The target is a DUF4325 domain-containing protein from Bacteroidaceae. The site centres on a short strand, flanked by helices and loops, and the binder is an antibody Fv.

Target sequence: MNEMIKLYDLFGTEIRSRSNADVLREKILDCNISIIDLSQITFISRSFADELCNLSESENIKIYNAKGIVKNMLSIVSESRKNKRIRKTDNAEMKEFSDFKSLSNFLSTIS

Starting Fv: VH: QVQLVQSGAEVKKPGASVKVSCKAFGYTFTFYDIHWVRQAPGQGLEWVGWILPKNGDTNYAQKFQGRVTMTRDTSISTAYMELSRLRSDDTAVYYCARTNTSDPWFDNLGYWGQGTMVTVSS VL: DIQMTQSPSSVSASVGDRVTIACRASQSIDNNLNWYQQRPGKAPQLLIYAANKLQSGVPSRFSGSGSGTDFTLTINSLQPEDFATYYCQQRNSPHSTFGGGTKLEIK

Modelled complex:
């Protein structure tokens, strides 16, 4: 059975601090959370949105009910993270580049 | 290329169980969700649930809660859906589908298996 | 669960026509709406996600619009291969639901 966490219950309507991501990560690991519910969240900072993306990559989670400004911030951060991938030396997507053409195509998408 | 290959057609009696398999090819199995969707003859699509292959966590439509079990075997990149206490109205084609991206706020199903016909008749 | 209502249930149109298909959610789903095409005897194929974003490889004659509760799929300059059934799907909640479908027939 999967567990869901409403961020509103932890943090209220606005989430501004990166340290809140540490609290969330502990909850996810302790309670085997697989669904994050963003109902009633009206603002998230860029730094917290980045940490949500980090969590989704490491913990295989789903995120629901992002709306308005919150959804826009997640989209902006997700796009920014895609643009940074080529700079990492040990990324799973870099590992998939088996020839020059594949790497060239990837580099052209992050400028 | 991403491909999902499902097990063959099944004929079952009411009260029995069926287990449909979905073998994944062409990608890292644990990076993407697997959804199950069914379609009764002449009817629309009905979402059954999803499984997160990395940790095995599941989420089921309320209608199927208590009758469906989704599992996976990561060593052979295969997802399973088992439906118990079958009724005649469970007769449908059952599809597995993978999300198009690994982004956690999208459940856009970009890759589909060929479907498995399950027929429940006395 | 969020109910998804599609209209019309069927539509007949000619090659070259512009066709619009509607989908309405029982509560706001923001832009958490996908569109699928299903040709007879085939599995569904994703056309549009996030209400208005075209899936890779989908012809530009397809477009989506809407937010909140009211959404449309538009096919400009209808082609013979476009006759199919079209489904909307919400993924706003953890329990996803599909619309009842719209069958597009080419006269």
């Amino acid at each position: 059975m999967n567990e869901m966490i409403k961020l509103y219950d932890l943090f209220g309507t606005e989430i501004r601090s990166r340290s809140n991501a540490d609290v969330l990560r502990e909850k996810i690991l302790d309670c085997n959370i697989s669904i994050i519910d963003l109902s009633q969240i009206t603002f998230i900072s860029r730094s917290f949105a980045d940490e949500l993306c980090n969590l989704s990559e490491s913990e295989n989670i789903k995120i629901y009910n992002a709306k308005g400004i919150v959804k826009n911030m997640l989209s902006i951060v997700s796009e920014s993270r895609k643009n940074k991938r080529i700079r990492k030396t040990d990324n799973a997507e870099m590992k998939e580049f088996s020839d020059f053409k594949s790497l060239s195509n990837f580099l052209s998408t992050i400028s | 290329q991403v491909q999902l290959v499902q097990s063959g057609a099944e004929v079952k009696k009411p009260g029995a169980s069926v287990k449909v398999s979905c073998k994944a090819f062409g990608y890292t199995f644990t990076f993407y969700d697997i959804h199950w969707v069914r379609q009764a003859p002449g009817q629309g699509l009905e979402w059954v649930g999803w499984i997160l292959p990395k940790n095995g966590d599941t989420n089921y439509a309320q209608k199927f809660q208590g009758r469906v079990t989704m599992t996976r075997d990561t060593s052979i990149s295969t997802a399973y859906m088992e439906l118990s206490r079958l009724r005649s109205d469970d007769t449908a084609v059952y599809y597995c589908a993978r999300t198009n991206t690994s982004d956690p706020w999208f459940d856009n199903l970009g890759y589909w298996g060929q479907g498995t016909m399950v027929t429940v008749s006395s | 669960d969020i109910q998804m209502t599609q209209s019309p249930s069927s539509v007949s149109a000619s090659v070259g026509d512009r066709v619009t298909i509607a989908c309405r959610a029982s509560q706001s789903i923001d832009n958490n709406l996908n569109w699928y095409q299903q040709r007879p005897g085939k599995a569904p194929q994703l056309l549009i996600y996030a209400a208005n974003k075209l899936q890779s490889g989908v012809p530009s004659r397809f477009s989506g619009s809407g937010s909140g509760t009211d959404f449309t799929l538009t096919i400009n300059s209808l082609q013979p291969e476009d006759f199919a059934t079209y489904y909307c799907q919400q993924r706003n909640s953890p329990h996803s639901t599909f619309g009842g479908g719209t069958k597009l027939e080419i006269k």

All structures here are computed, and every gain, loss or unchanged result is an estimate, with nothing measured. Binder residues carry H: or L: for the heavy or light chain, target residues have no prefix, and numbering runs sequentially along each chain.

In the starting model, CDR-H3 meets the strand at K62, I63 and Y64, with H:D33 and H:D107 both pairing with K62. CDR-H2 lies by N60 and S34, and CDR-L1 reaches K67 and K71. Each variant is compared with the template, the best design so far.

We begin with H:P104R + H:W105F. The proline rests against S56, K62 and I63, and the tryptophan against C53, I63, L74 and S78. Predicted affinity is about unchanged, so the template stays. The Fv shifts and H:D103 loses its salt bridge to K82, but the main-chain hydrogen bond from position H:104 to I63 survives. The arginine bonds to the S56 backbone and the phenylalanine covers I63, L74 and S75, which may compensate.

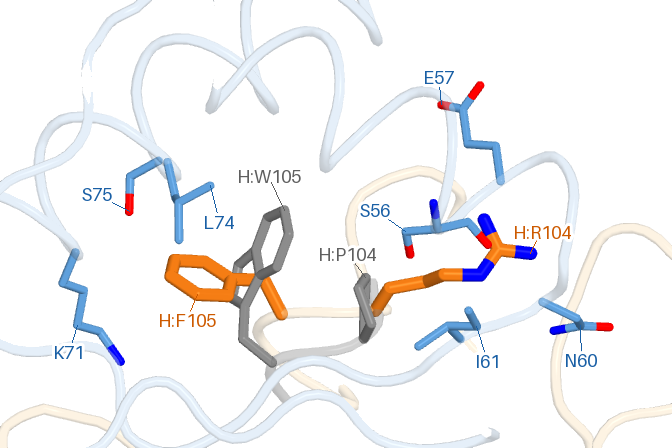
H:P104R + H:W105F near S56, L74 and S75, with old side chains gray, new ones orange and target residues blue. Here and below, any dashes link polar atoms that lie close in one sampled model; some don't hold up in repeat predictions, and the text doesn't count them.

H:T58N changes a CDR-H2 threonine that only grazes N2. The modelled interface is no better or worse, and the swap is left out. Asparagine stays just as peripheral, and the loss of the hydrogen bond from H:D57 to S34 appears to cost little.

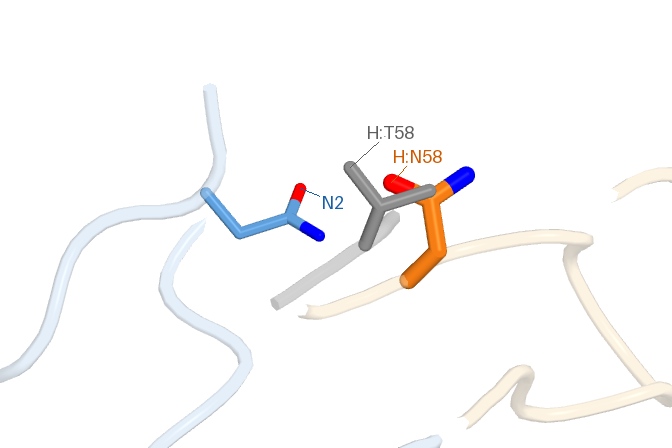
H:T58N beside N2.

In H:N59Y + L:N31F, the heavy-chain asparagine lightly brushes N2 and I35, while the light-chain one lies against K71 and hydrogen-bonds to it. The pair is expected to reduce affinity. No reliable pose emerges, so the new contacts are unknown. Phenylalanine cannot supply the side-chain bond to K71, but either swap could be responsible.

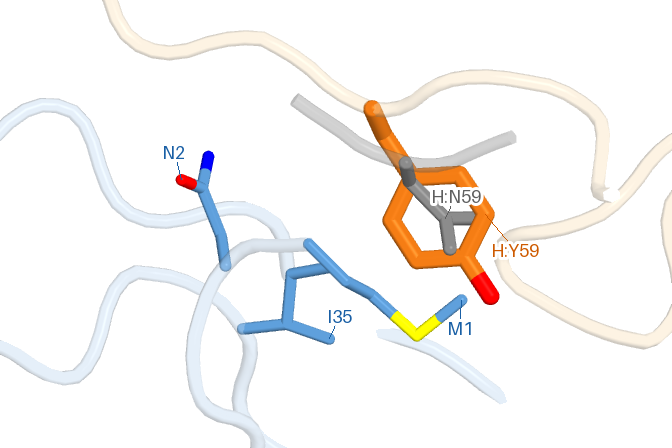
H:N59Y with M1, N2 and I35.

H:N55K replaces a CDR-H2 asparagine that scarcely reaches E59 and N60. The modelled interface improves, and this becomes the template. The lysine lies along E59, forming a salt bridge with its carboxylate and a hydrogen bond to its backbone. A longer, positive side chain probably suits this acidic spot well enough to outweigh the lost bond between H:D57 and S34.

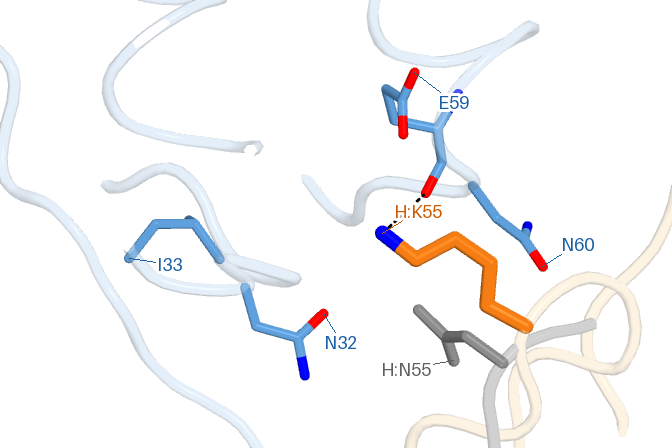
H:N55K near E59 and N60.

H:D103R reverses the charge of a CDR-H3 aspartate that hydrogen-bonds to S78 and pairs with K82. Predicted affinity falls. Arginine keeps a bond to S78 and even finds a salt bridge with E79, but it puts a positive charge beside K82. That repulsion, in place of an attraction, likely costs more than the new pairing returns.

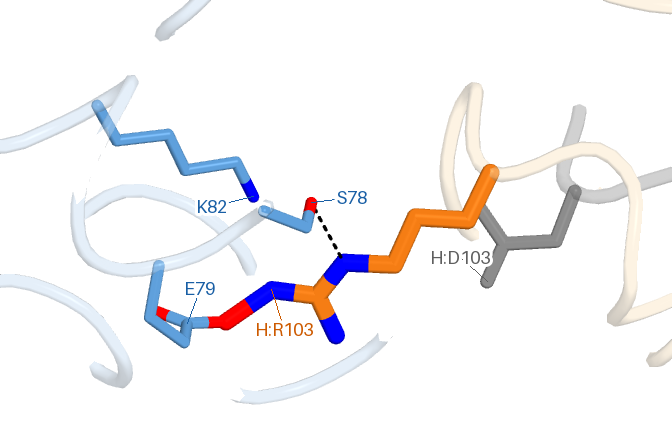
H:D103R with S78, E79 and K82.

Next is H:K54Y + H:D107W. The lysine bonds to the backbone of E57 and S58 and contacts N60, while the aspartate pairs with K62 and hydrogen-bonds to Y64. This variant is expected to reduce affinity sharply, and the Fv cannot be placed with confidence. Bulky aromatics plausibly fit these polar sites poorly, though their separate effects are unresolved.

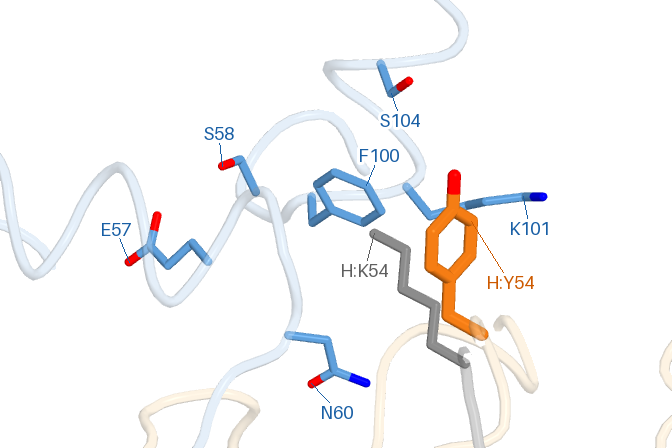
H:K54Y near E57, S58 and N60.

H:W105T + H:D107M alters the same aspartate, partner to K62 and Y64, along with the tryptophan spanning C53, I63, L74 and S78. The modelled interface deteriorates severely. Threonine reaches only I63, and methionine merely skims Y64. The pose moves, breaking the H:W50 bond to Y64 and the H:K55 salt bridge to E59. Giving up hydrophobic coverage and a charge partner for K62 together is the likely cause.

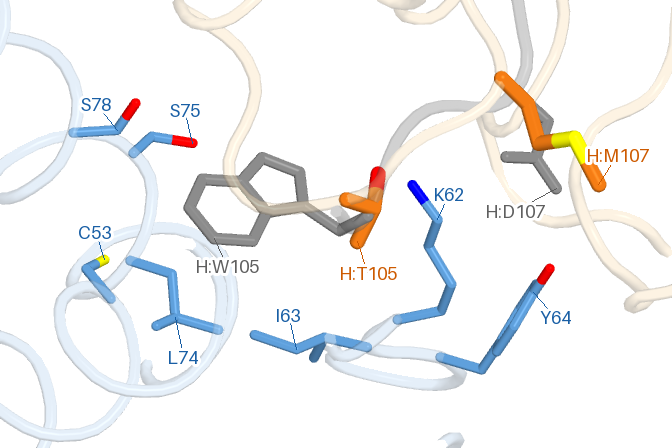
H:W105T + H:D107M with C53, K62, I63, Y64 and L74.

In H:L52M + L:S93Y, the leucine sits against N60 and K62, and the CDR-L3 serine makes marginal contact with Y64. Together the swaps are expected to reduce affinity. Both new side chains touch more of the target, methionine adding S34 and I61, and tyrosine covering M4, I35 and Y64. However, H:K54 loses its backbone bond to N60 and L:P94 leaves I35, so the added bulk may displace useful neighbours.

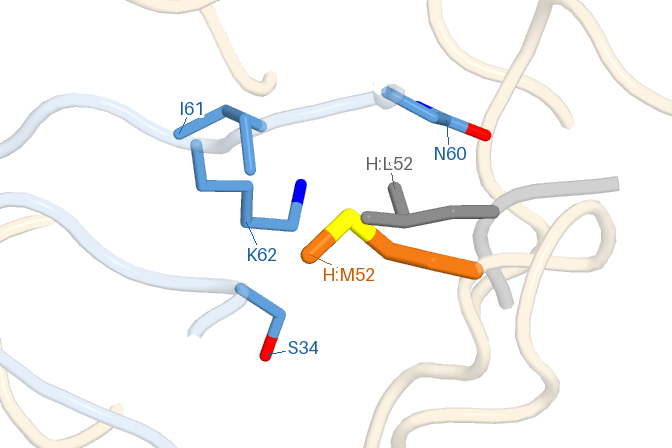
H:L52M among S34, N60, I61 and K62.

H:D103E lengthens the acid that engages S78 and K82. Computed affinity holds level, and the template keeps aspartate. Glutamate makes the same hydrogen bond and salt bridge. Set beside the arginine result, this suggests that charge matters more than exact reach here.

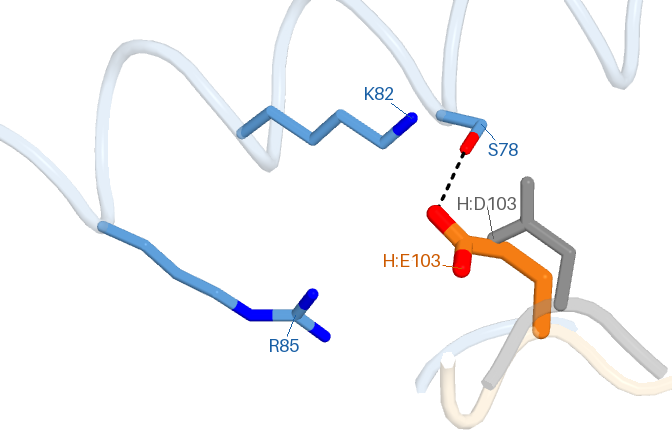
H:D103E near S78, K82 and R85.

H:N100A + L:N92Q changes a CDR-H3 asparagine with no persistent target contact and a CDR-L3 asparagine that hydrogen-bonds to N65. The combination is expected to enhance affinity, and both swaps join the template. Alanine stays off the target and glutamine keeps the N65 bond. Elsewhere H:L52 gains I61, while H:D107 loses its bond to Y64, L:D30 its contact with K67 and L:P94 its contact with I35. These changes do not explain the gain.

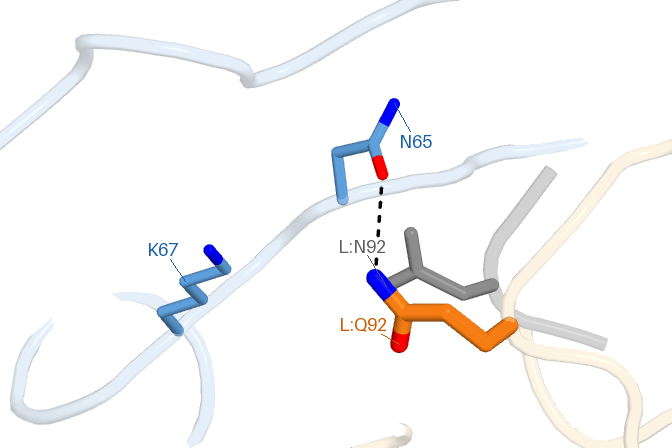
L:N92Q beside N65 and K67.

H:Y32R swaps a CDR-H1 tyrosine that has no stable partner on the target. The predicted effect is neutral, and the tyrosine stays. Arginine finds no partner either, and H:L52 slips off I61, apparently at little cost.

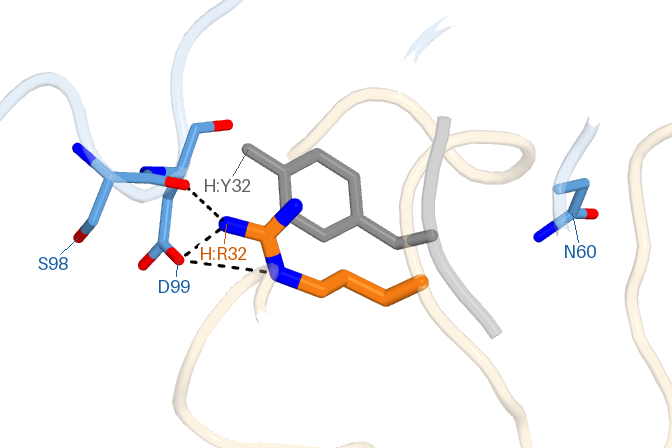
H:Y32R with the target's N60, S98 and D99.

In H:F106L + L:R91G, the phenylalanine makes no lasting target contact. The arginine bonds to the I63 backbone and leans on Y64, with its charge close to K62. Here the modelled interface improves, and both swaps are carried forward. Leucine only grazes K62, as glycine does Y64, but the H:P104 backbone now bonds to K62 and H:W105 reaches K71, while a few other contacts loosen. Removing a positive charge near K62 is a plausible explanation, although the smaller side chains may also let CDR-H3 settle, and neither swap is tested alone.

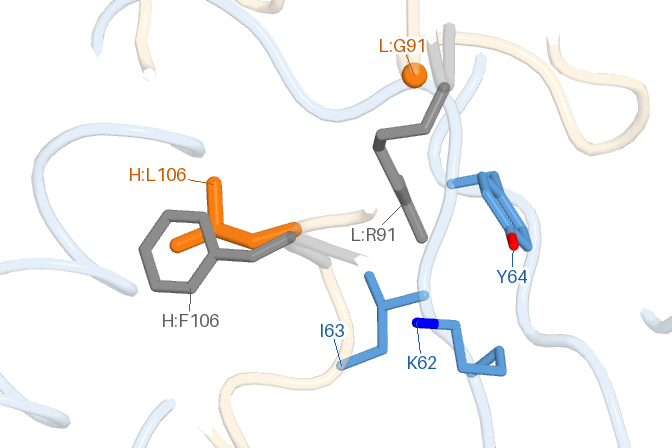
H:F106L + L:R91G around K62, I63 and Y64.

H:K54H replaces the lysine that bonds to the S58 backbone and, through its own main chain, to N60. The swap is expected to reduce affinity. Histidine still rests on N60, but both hydrogen bonds disappear. It probably lacks the reach and flexibility that bring the lysine amine to the end of this helix.

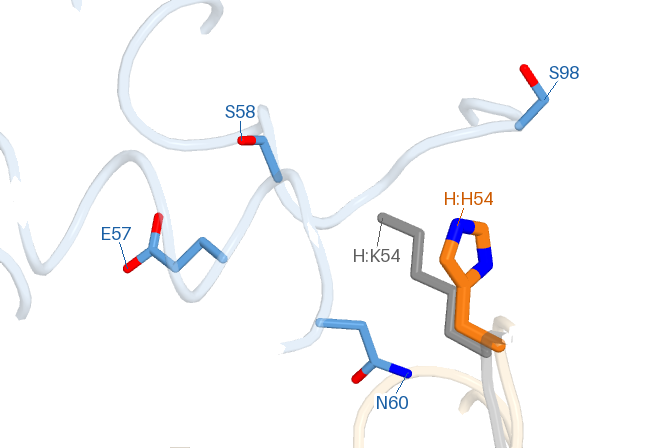
H:K54H near E57, S58 and N60.

H:D33E + H:P104R changes an aspartate paired with K62 and the proline that fits against S56 and I63 while its backbone bonds to K62 and I63. The modelled interface deteriorates. Glutamate preserves the salt bridge. Arginine keeps the main-chain bond to I63, but moves its packing to I61 and K62 and loses the K62 hydrogen bond. H:D107 also lets go of Y64. The longer side chains may disturb the fit around the strand, but the arginine appeared earlier in a neutral pair, so it cannot be singled out.

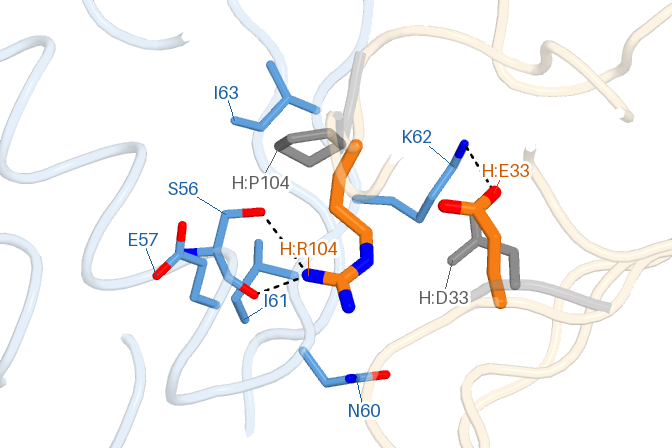
H:D33E + H:P104R with S56, I61, K62 and I63.

H:T58N returns on the current template, where the threonine now bonds to the M1 backbone and, through its main chain, to N2. Predicted affinity hardly moves, and threonine is retained. Asparagine only brushes those residues, and H:N59 loses its bond to N2. Bonds to the target's presumably mobile N-terminus seem to be worth little.

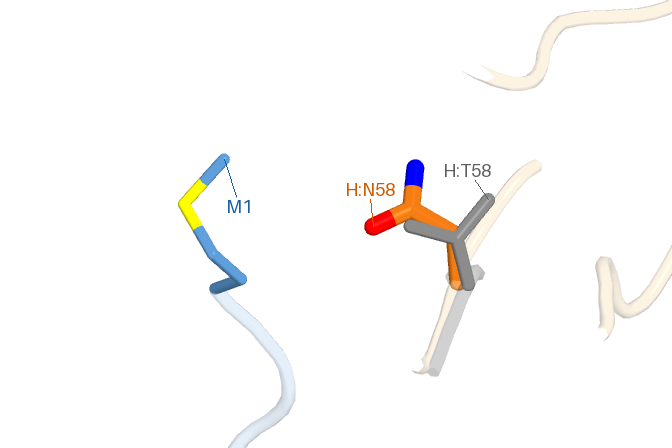
H:T58N beside M1.

H:L106Y puts a ring in place of the leucine at the fringe of K62. The modelled interface comes out about equal, so leucine stays. Tyrosine bonds to K62 through its backbone, while H:T58 and H:N59 lose their bonds to N2. The position appears tolerant, which hints that removing the earlier phenylalanine ring was not the main benefit of that pair.

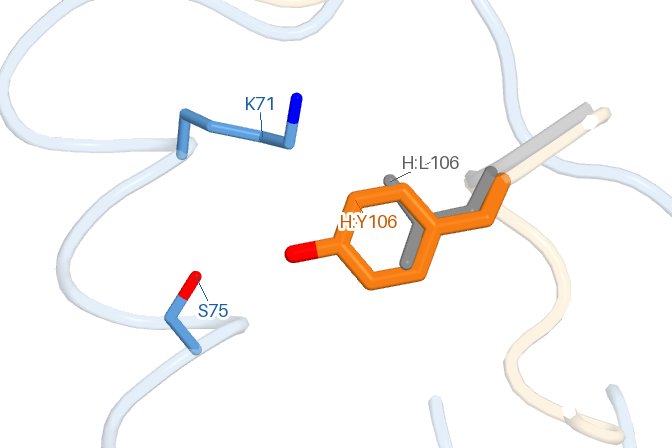
H:L106Y with K71 and S75.

In H:T58L + L:D30W, the threonine bonds to M1 and N2, and the CDR-L1 aspartate lies against K67 and bonds to the G68 backbone. This pair is expected to reduce affinity. Leucine hardly meets N2, tryptophan covers K67 and G68 without the hydrogen bond, and H:K55 loses its bond to the E59 backbone. Since the N-terminal bonds seemed dispensable with H:T58N, suspicion leans toward L:D30W, though it is not isolated.

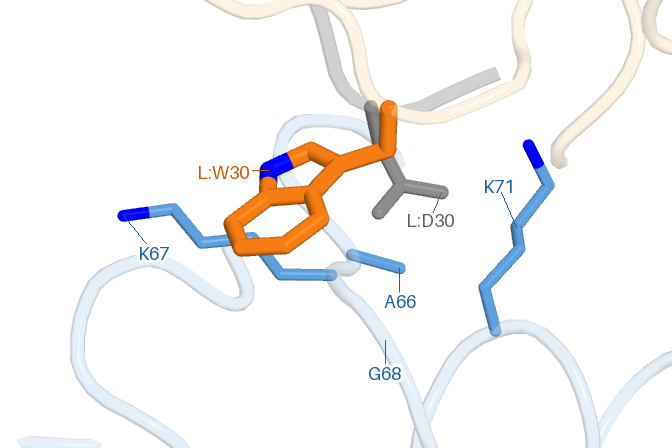
L:D30W near A66, K67, G68 and K71.

H:L52T + H:K55E changes the leucine lying on N60 and K62 and the lysine paired with E59. Predicted affinity drops steeply. Threonine keeps only N60, and glutamate sets a negative charge next to E59, while H:P104 loses its backbone bond to K62. Repulsion from E59 would fit the earlier benefit of lysine here, although the lost leucine packing may contribute.

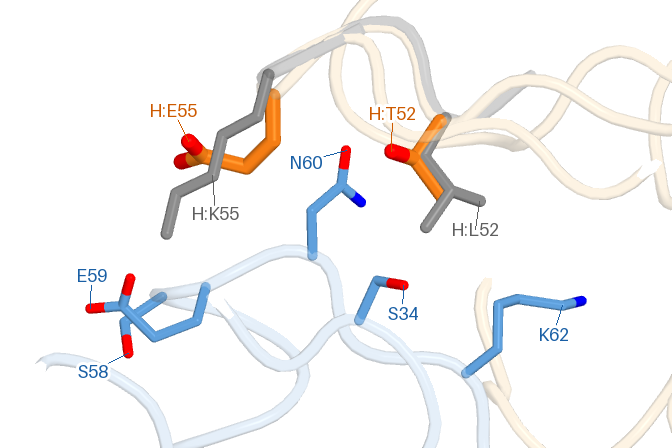
H:L52T + H:K55E with E59, N60 and K62.

The best design of the series carries H:N55K + H:N100A + H:F106L + L:R91G + L:N92Q. It ranks far above the start in the predictions, and its interface is modelled with confidence.

Final Fv: VH: QVQLVQSGAEVKKPGASVKVSCKAFGYTFTFYDIHWVRQAPGQGLEWVGWILPKKGDTNYAQKFQGRVTMTRDTSISTAYMELSRLRSDDTAVYYCARTATSDPWLDNLGYWGQGTMVTVSS VL: DIQMTQSPSSVSASVGDRVTIACRASQSIDNNLNWYQQRPGKAPQLLIYAANKLQSGVPSRFSGSGSGTDFTLTINSLQPEDFATYYCQQGQSPHSTFGGGTKLEIK

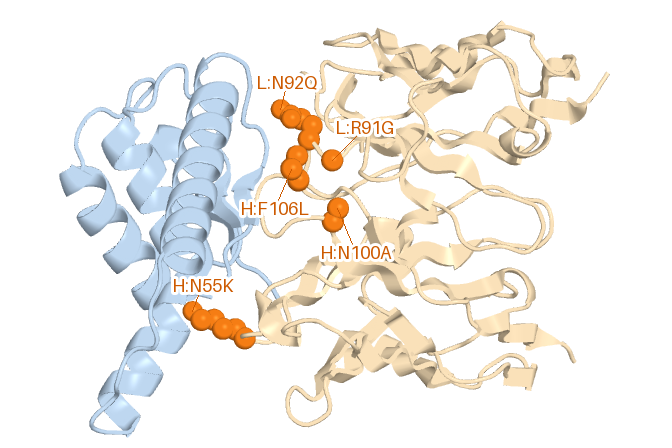
The final complex, with the target pale blue, the binder pale orange and side chains that differ from the start as orange spheres.

The predictions favor a binder that matches the charges around the central strand. That means acids at H:33 and H:107 for K62, either aspartate or glutamate at H:103 for K82, and lysine at H:55 for E59, the only gain traced to a single swap. They also favor lysine at H:54 to reach the S58 backbone, and an aromatic at H:105 over I63 and L74. H:P104 holds the main-chain bond to I63, H:W50 and H:L52 flank K62, and the small polar L:D30 and L:N31 meet K67, G68 and K71. The best model has glycine at L:91, which leaves no competing charge there, and glutamine at L:92 against N65.

Positions H:32, H:58 and H:106 tolerate the single swaps tried. The models disfavor like charges beside E59 or K82, and probably K62, as well as stripping CDR-H3 of its aromatic and its K62-binding acid together. Variants that trade hydrogen-bonding side chains for bulky rings also fare poorly, and covering more of the target does not by itself raise predicted affinity.